Q: The target is the thiamine biosynthesis protein ThiS from Methylophaga: MASEQLQIQFNGESVAIDNNQTIAAFLQQQKMANSRFVVLLNDEIVPKSYWAERKINPGDQVNIISPISGG

The starting nanobody, numbered sequentially rather than by an antibody scheme, is: QVQLQESGGGLVQAGGSLRVSCAASGRVSSIKVMAWFRQAPGKEREFLAAMDRRGTTDYGDSVRGRFTISRDYAKNSVDLQLDGLRPEDTAVYYCAAIEIIRRGGGRDLIEYWGQGTQVTVSS

A model of the two together, with the target as the first chain:
């Protein structure tokens, strides 16, 4: 069942996701395995304790707040 | 557009408490998240606590249960109560505010950072 392209917005860019993908799995796929940042799902915080269980859906907006100097 | 001013840092003995504050001014109506980070000498900046407009919070694992984030909504400020302080909590504490801007194909985050306030914990 690989014929459909499921996508979210990640930091303002369209990125493919797997069916039933969790935030934790998505972050690993993006090679962001450390927990030194904050995740926003549709403008709301998702606490780290929920990353392994919280699913993302097509069309979701995911953003990262990074501790590395921003600007 | 948005200015952040931290205050409340200082020298405190181990086991003690401090309250650090972050006041936001300027165009603050678009701020969605207020957060605290810290950076100890020789270490990378570390996430401590964040709160969104709905009051949902997240904490770093090293400070969960000891630090408490709270918001004064009327003053657009966010405070971090630092309890049970240890020498390893010595760091510069930084406030951050996150504005979200809608653009054609999605959303951009604008991050505002304060200058930091020093917290020093002596044994």

All structures and binding outcomes here are predictions, with no experiment behind them.

How does the first mutant, T56L with I100K, fare?

A: It is computed to be unfavorable. In the binder's CDR2, Thr56 rests against target Ile45 and Pro47, while leucine only grazes the surface. In CDR3, Lys100 keeps isoleucine's contact with target Asp43, adding a salt bridge to it and hydrogen bonds to Gln61 and Asn63. However, binder Arg107 loses its own bridge to Asp43, so the lysine may merely replace an existing partner. Neither mutation can be blamed alone.

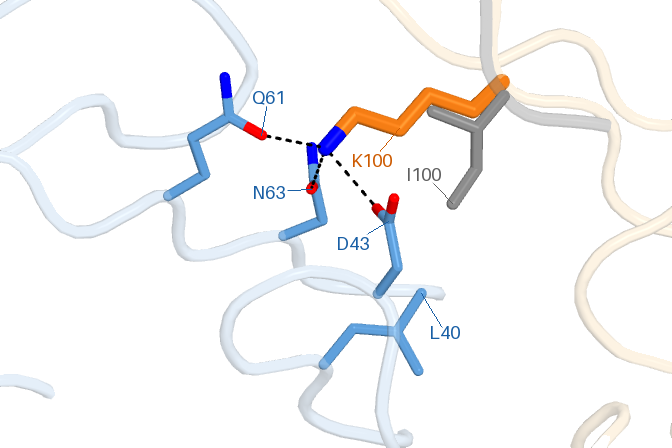
I100K, with the old side chain in gray, the new one in orange, and target Leu40, Asp43, Gln61 and Asn63 in blue. Only one of the repeated predictions is pictured each time, with dashes for its possible hydrogen bonds; the text follows the consensus of the predictions, so the two can differ.

Q: What about D52E in CDR2?

A: The computed effect is unfavorable, so the starting design remains the incumbent. Binder Asp52 hydrogen-bonds to the backbone of target Ile45. Glutamate lies against Glu44 and Ile45 without making that bond, probably because its extra methylene misplaces the carboxylate.

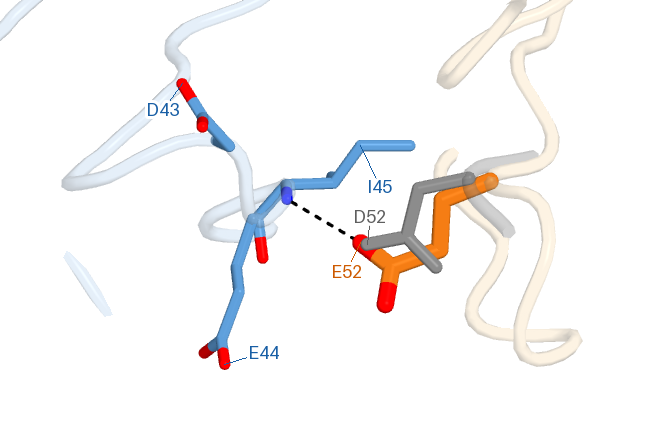
D52E beside target Asp43, Glu44 and Ile45.

Q: And I100L?

A: Predicted binding is essentially unchanged, and the incumbent stays. Leucine keeps the contact with target Asp43 and also reaches Leu40, while binder Arg107 stops leaning on target Gln61. The position seems to accept either isomer.

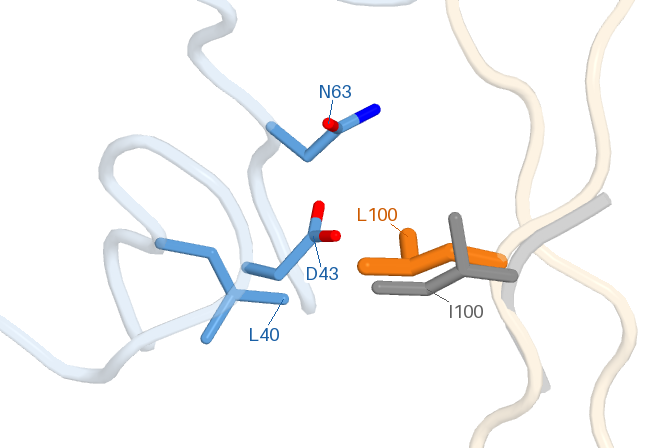
I100L near target Leu40, Asp43 and Asn63.

Q: What do R107K and E111K do together in CDR3?

A: They are computed to be favorable, and this mutant becomes the incumbent. Lys107 retains arginine's salt bridge to target Asp43 and its contact with Gln61, and its backbone now hydrogen-bonds to Gly12, Gln61 and Asn63. Binder Glu111 only brushed the target, whereas Lys111 donates a hydrogen bond to the backbone of target Ser66, which a carboxylate cannot do. Binder Leu109 also gains contact with target Ile65. The loop appears better seated, though the credit belongs to the pair.

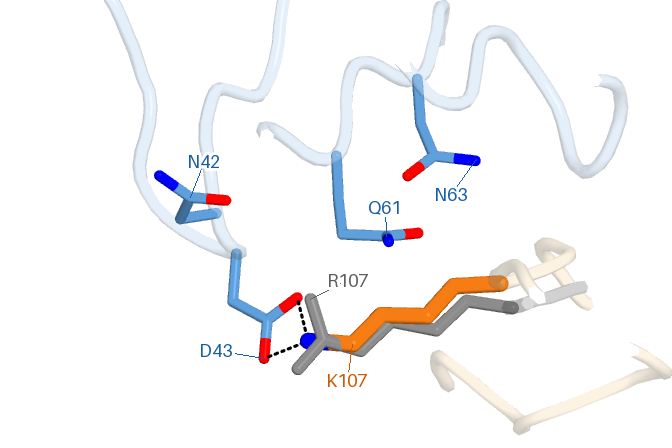
R107K with target Asn42, Asp43, Gln61 and Asn63.

Q: How does D58E with L109P compare?

A: This combination is computed to be unfavorable. In CDR2, Asp58 lies against target Pro47 and Lys48, with a salt bridge to the lysine and a hydrogen bond to its backbone. Glutamate keeps only the hydrogen bond. In CDR3, Pro109 retains leucine's contact with target Ile65 but not with Asn63. The whole binder shifts, and its Lys107 leaves target Asp43. Either mutation could be responsible.

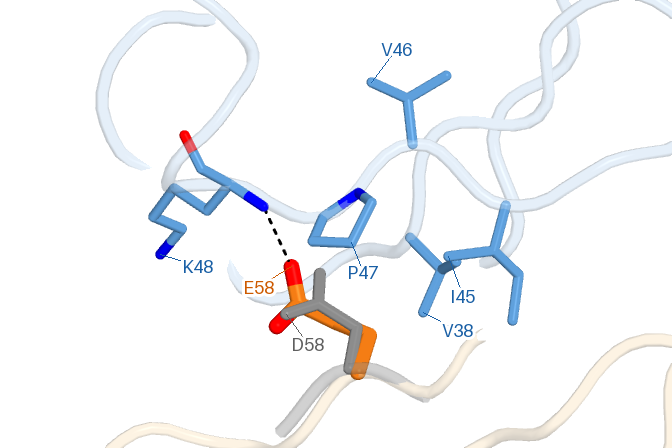
D58E among target Val38, Ile45, Val46, Pro47 and Lys48.

Q: What happens with G105P and K107A?

A: The pair is computed to be about neutral and is not kept. Alanine gives up the salt bridge and backbone bonds of binder Lys107. Meanwhile, Pro105 makes a backbone hydrogen bond to target Gln61, which glycine only skimmed, and binder Arg102 takes over the bridge to target Asp43. These replacements may offset the losses.

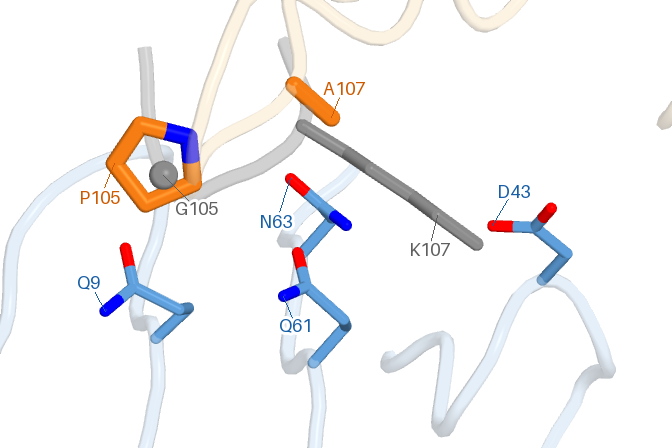
K107A and G105P with target Gln9, Asp43, Gln61 and Asn63.

Q: What does V33R in CDR1 do?

A: It is computed to be strongly unfavorable. Binder Val33 nestles against target Leu40 and Ile65, and with arginine there is no reliable bound structure to inspect. A long, charged side chain probably cannot fit on this hydrophobic patch.

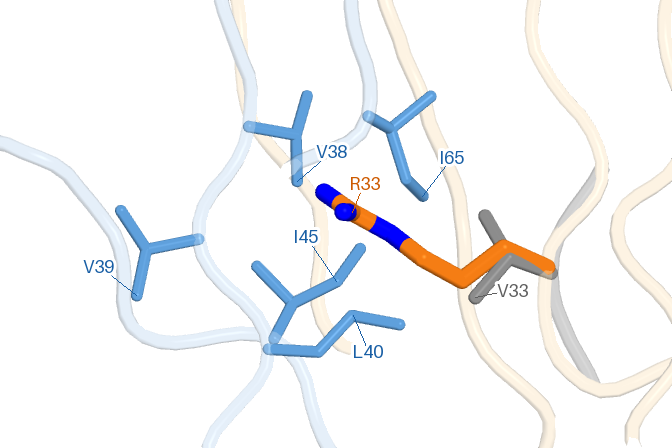
V33R laid onto the earlier design's pose, with target Val38, Leu40, Ile45 and Ile65.

Q: And D58Y with Y59S?

A: The computed outcome is very unfavorable, and the binder's placement becomes uncertain. Tyrosine at 58 removes the carboxylate that engages target Lys48 and adds considerable bulk. The original binder Tyr59 hardly reaches Lys48, making position 58 the likelier culprit, although this mutant cannot separate them.

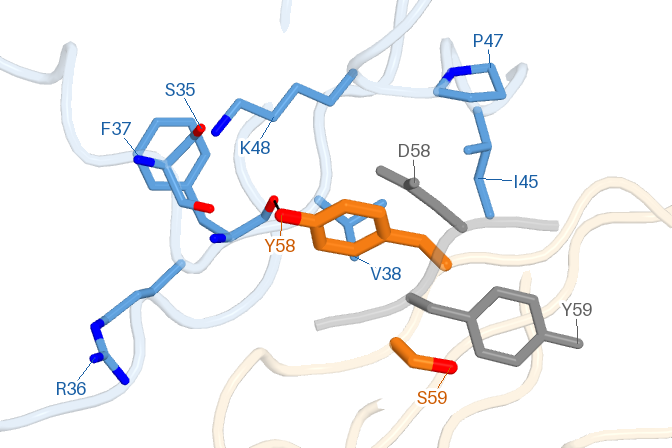
D58Y and Y59S near target Val38, Ile45, Pro47 and Lys48.

Q: What comes of D52I with K107L?

A: These mutations are computed to be highly unfavorable, leaving no trustworthy model of the complex. Isoleucine cannot make the hydrogen bond from binder Asp52 to the backbone of target Ile45, and leucine cannot form a salt bridge with target Asp43. Since a mutant with alanine at 107 is tolerated, losing Asp52 may matter more.

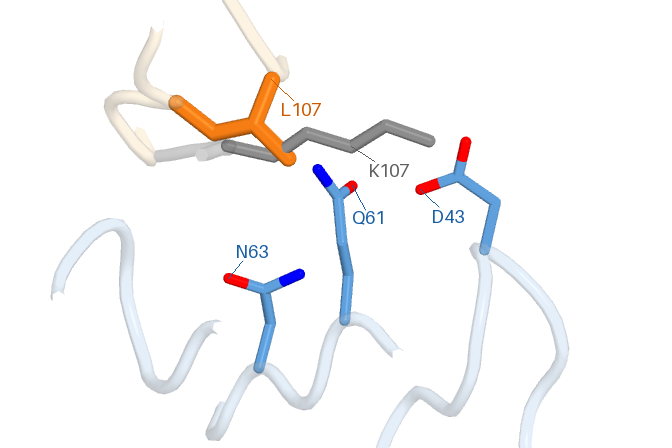
K107L with target Asp43, Gln61 and Asn63.

Q: What about Y59S alone?

A: It makes no real computed difference and is not carried forward. Like tyrosine, serine has only marginal contact with target Lys48. This points to D58Y as the main problem in the earlier pair.

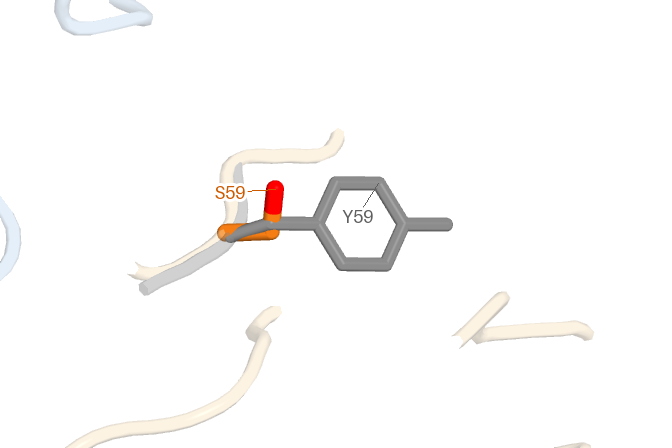
Y59S, with no target residue close enough to be drawn.

Q: How does D108I in CDR3 fare?

A: This mutation is computed to be favorable and joins the incumbent. Aspartate and isoleucine both just skim target Asn11, Gly12 and Asn63, so direct contacts do not explain the gain. Binder Gly105 does acquire a backbone hydrogen bond to target Gln61, suggesting that the branched side chain may help shape the loop.

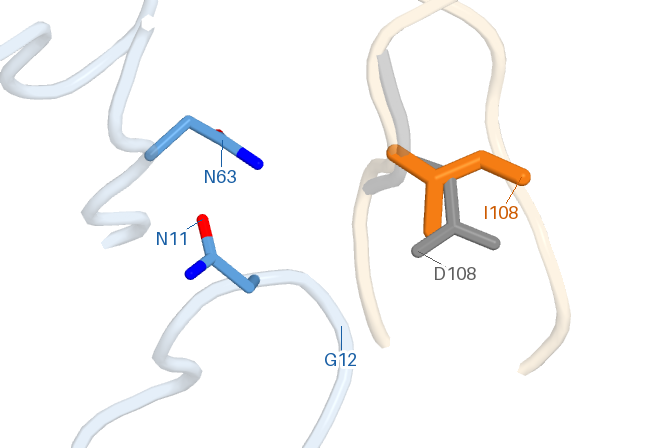
D108I near target Asn11, Gly12 and Asn63.

Q: And L109I, next door?

A: The swap is computed to be unfavorable. Binder Leu109 spans target Leu40, Asn63 and Ile65, but isoleucine holds only Asn63. Binder Val33 also loses target Ile65, and the backbone bonds from binder Gly105 to target Gln61 and from binder Lys107 to target Gly12 disappear. Branching closer to the backbone seems to shorten the side chain's reach and disturb the loop.

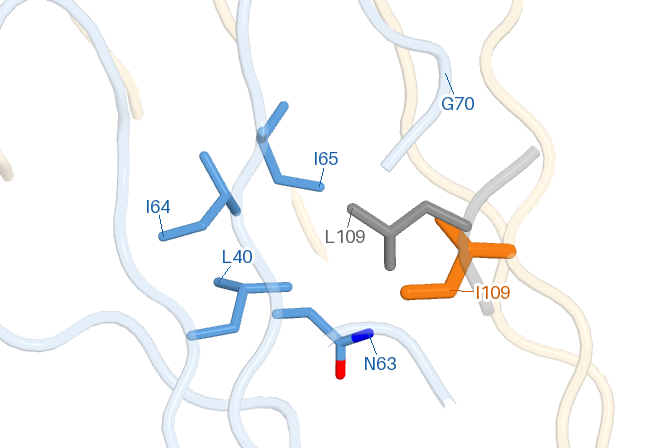
L109I with target Leu40, Asn63, Ile64 and Ile65.

Q: What is the effect of G105R with I110K?

A: Together they are computed to be favorable, giving a new incumbent. Arg105 keeps glycine's backbone bond to target Gln61, and binder position 110 has no lasting contact before or after. The contacts leave the gain unexplained. Added positive charge might suit the target's nearby acidic residues, but neither mutation is tested alone.

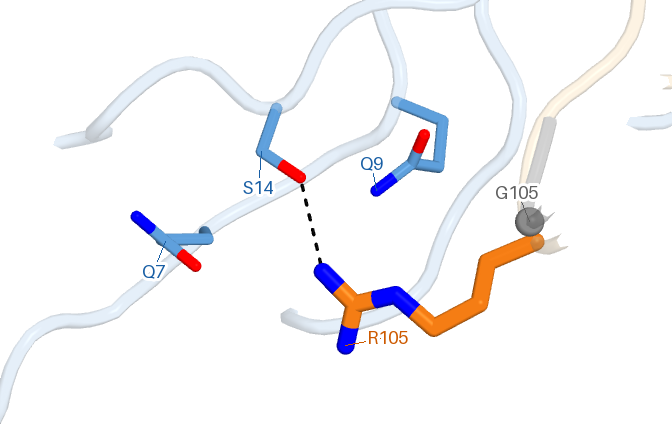
G105R near target Gln7, Gln9 and Ser14.

Q: How does L109I behave in this incumbent?

A: Here it is computed to be strongly unfavorable. Isoleucine again keeps target Asn63 and loses Ile65, as binder Val33 also loses Ile65. The backbone bonds from binder Arg105 to target Gln61 and from binder Lys107 to target Gly12 go too. New polar contacts from binder Arg102 and Lys107 evidently do not compensate.

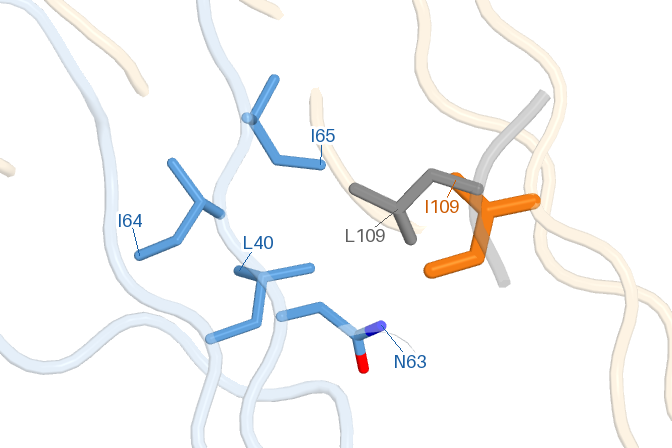
L109I beside target Leu40, Asn63, Ile64 and Ile65.

Q: What if I101L accompanies L109I?

A: The computed result is very unfavorable. Neither residue at binder position 101 makes steady contact with the target. Ile109 once more misses target Ile65, and binder Arg105 loses its bond to target Gln61. L109I alone does comparable damage, so this says little about I101L.

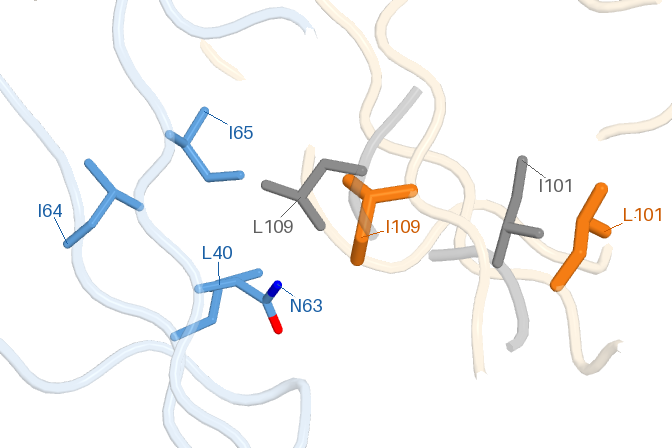
L109I and I101L with target Leu40, Asn63, Ile64 and Ile65.

Q: What about M51F and D58I in CDR2?

A: That mutant is computed to be unfavorable by a wide margin. Phe51, like methionine, scarcely reaches target Ile45. Ile58 lies against target Val38, Ile45 and Pro47 but gives up both the salt bridge and the hydrogen bond to Lys48. Hydrophobic contact seems a poor substitute for that polar anchor, although M51F may contribute.

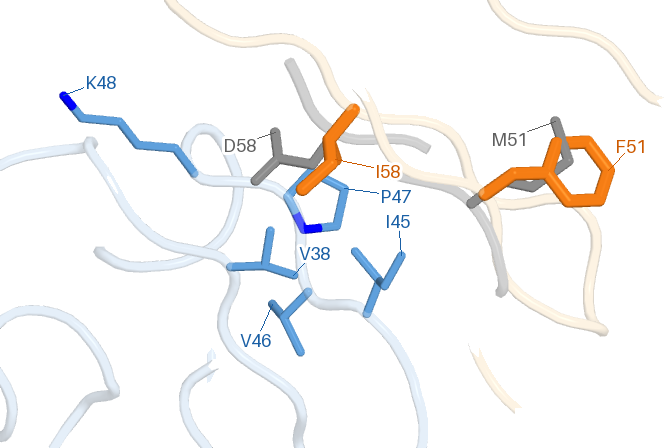
D58I and M51F near target Val38, Ile45, Pro47 and Lys48.

Q: How does G106P in CDR3 turn out?

A: Proline is computed to be unfavorable here. It sits against target Gln9 and Gly12, which glycine only brushes, but binder Arg105 and Lys107 lose their backbone bonds to target Gln61, and Lys107 also loses its bond to Gly12. Glycine probably permits the loop shape these bonds require.

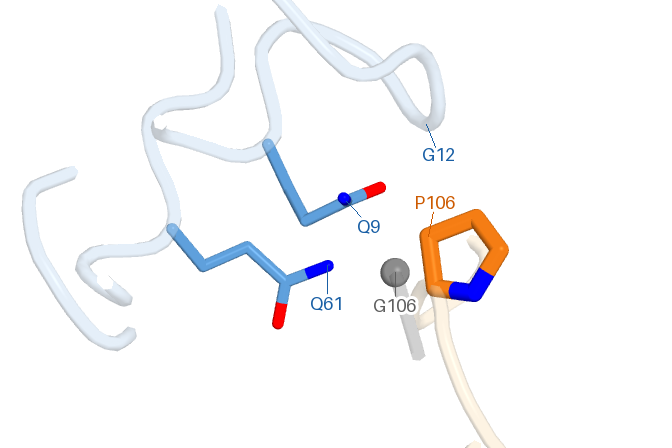
G106P with target Gln9, Gly12 and Gln61.

Q: And I100F with G106L?

A: The two are computed to be unfavorable. Phe100 extends isoleucine's contact with target Asp43 to Leu40 and Asn63, and Leu106 meets target Gly12. Yet the backbone bonds from binder Arg105 to target Gln61 and from binder Lys107 to target Gly12 vanish again. The resemblance to G106P implicates the loss of glycine, without clearing the phenylalanine.

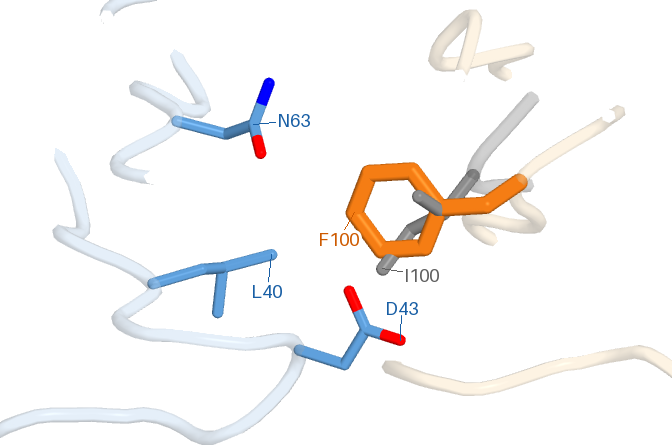
I100F near target Leu40, Asp43 and Asn63.

Q: What do V33L and R105S do?

A: Their computed effect is strongly unfavorable. Leu33 keeps valine's contact with target Leu40 but loses Ile65. Ser105 has no persistent contact, and binder Lys107 loses its backbone bonds to target Gly12 and Gln61. Alongside V33R, this suggests that position 33 has little spare room, though R105S could share the blame.

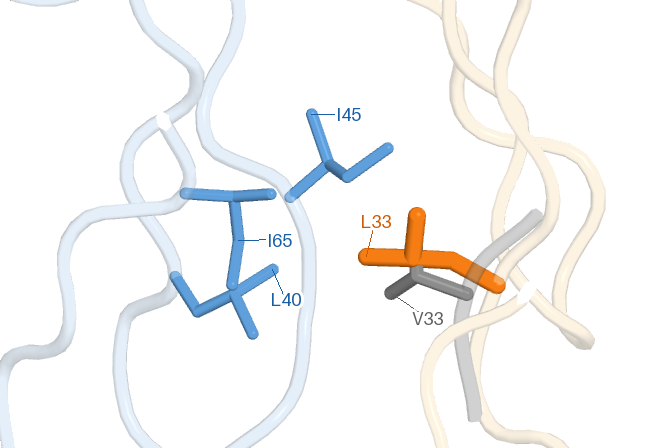
V33L with target Leu40, Ile45 and Ile65.

Q: Which design is best overall?

A: The incumbent carrying G105R, R107K, D108I, I110K and E111K, all in CDR3, is computed to be far more favorable than the start and has a confidently predicted interface. Its sequence is: QVQLQESGGGLVQAGGSLRVSCAASGRVSSIKVMAWFRQAPGKEREFLAAMDRRGTTDYGDSVRGRFTISRDYAKNSVDLQLDGLRPEDTAVYYCAAIEIIRRGRGKILKKYWGQGTQVTVSS

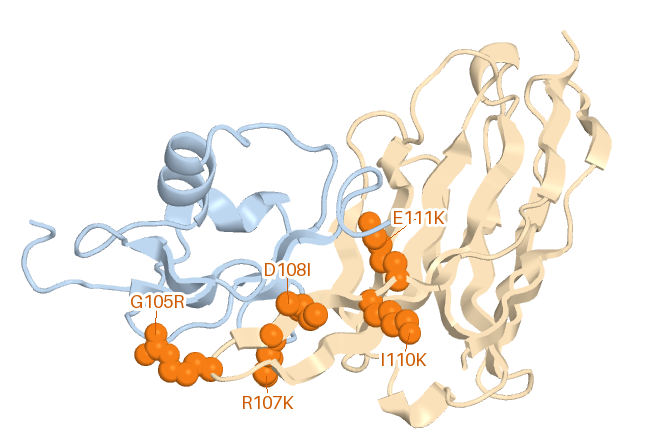
The final complex, with the target in pale blue, the binder in pale orange and the side chains that differ from the start as orange spheres.

Q: What does this target want from a binder?

A: The predictions favor closely fitted aliphatic side chains on the hydrophobic patch around target Leu40 and Ile65: a small valine at binder position 33 and leucine at 109. Binder Ile98, Phe37 and Phe47, none of them varied, cover target Ile65, Pro67 and Val38, respectively.

In CDR2 they favor short acidic side chains, with Asp52 bonding to the backbone of target Ile45 and Asp58 engaging target Lys48. Binder Arg54 pairs with target Glu44, and binder Thr56 rests on target Ile45 and Pro47.

In CDR3 they favor a basic partner for target Asp43, backbone bonds to target Gly12, Gln61 and Asn63, and a hydrogen-bond donor for the backbone of target Ser66. Binder Lys107, Arg105 and Lys111 supply these, with Gly106 and Ile108 apparently supporting the loop's shape.

The predictions argue against enlarging binder position 33, lengthening or removing the aspartates at 52 and 58, putting isoleucine at 109, or replacing Gly106, even when the new side chain touches more of the target.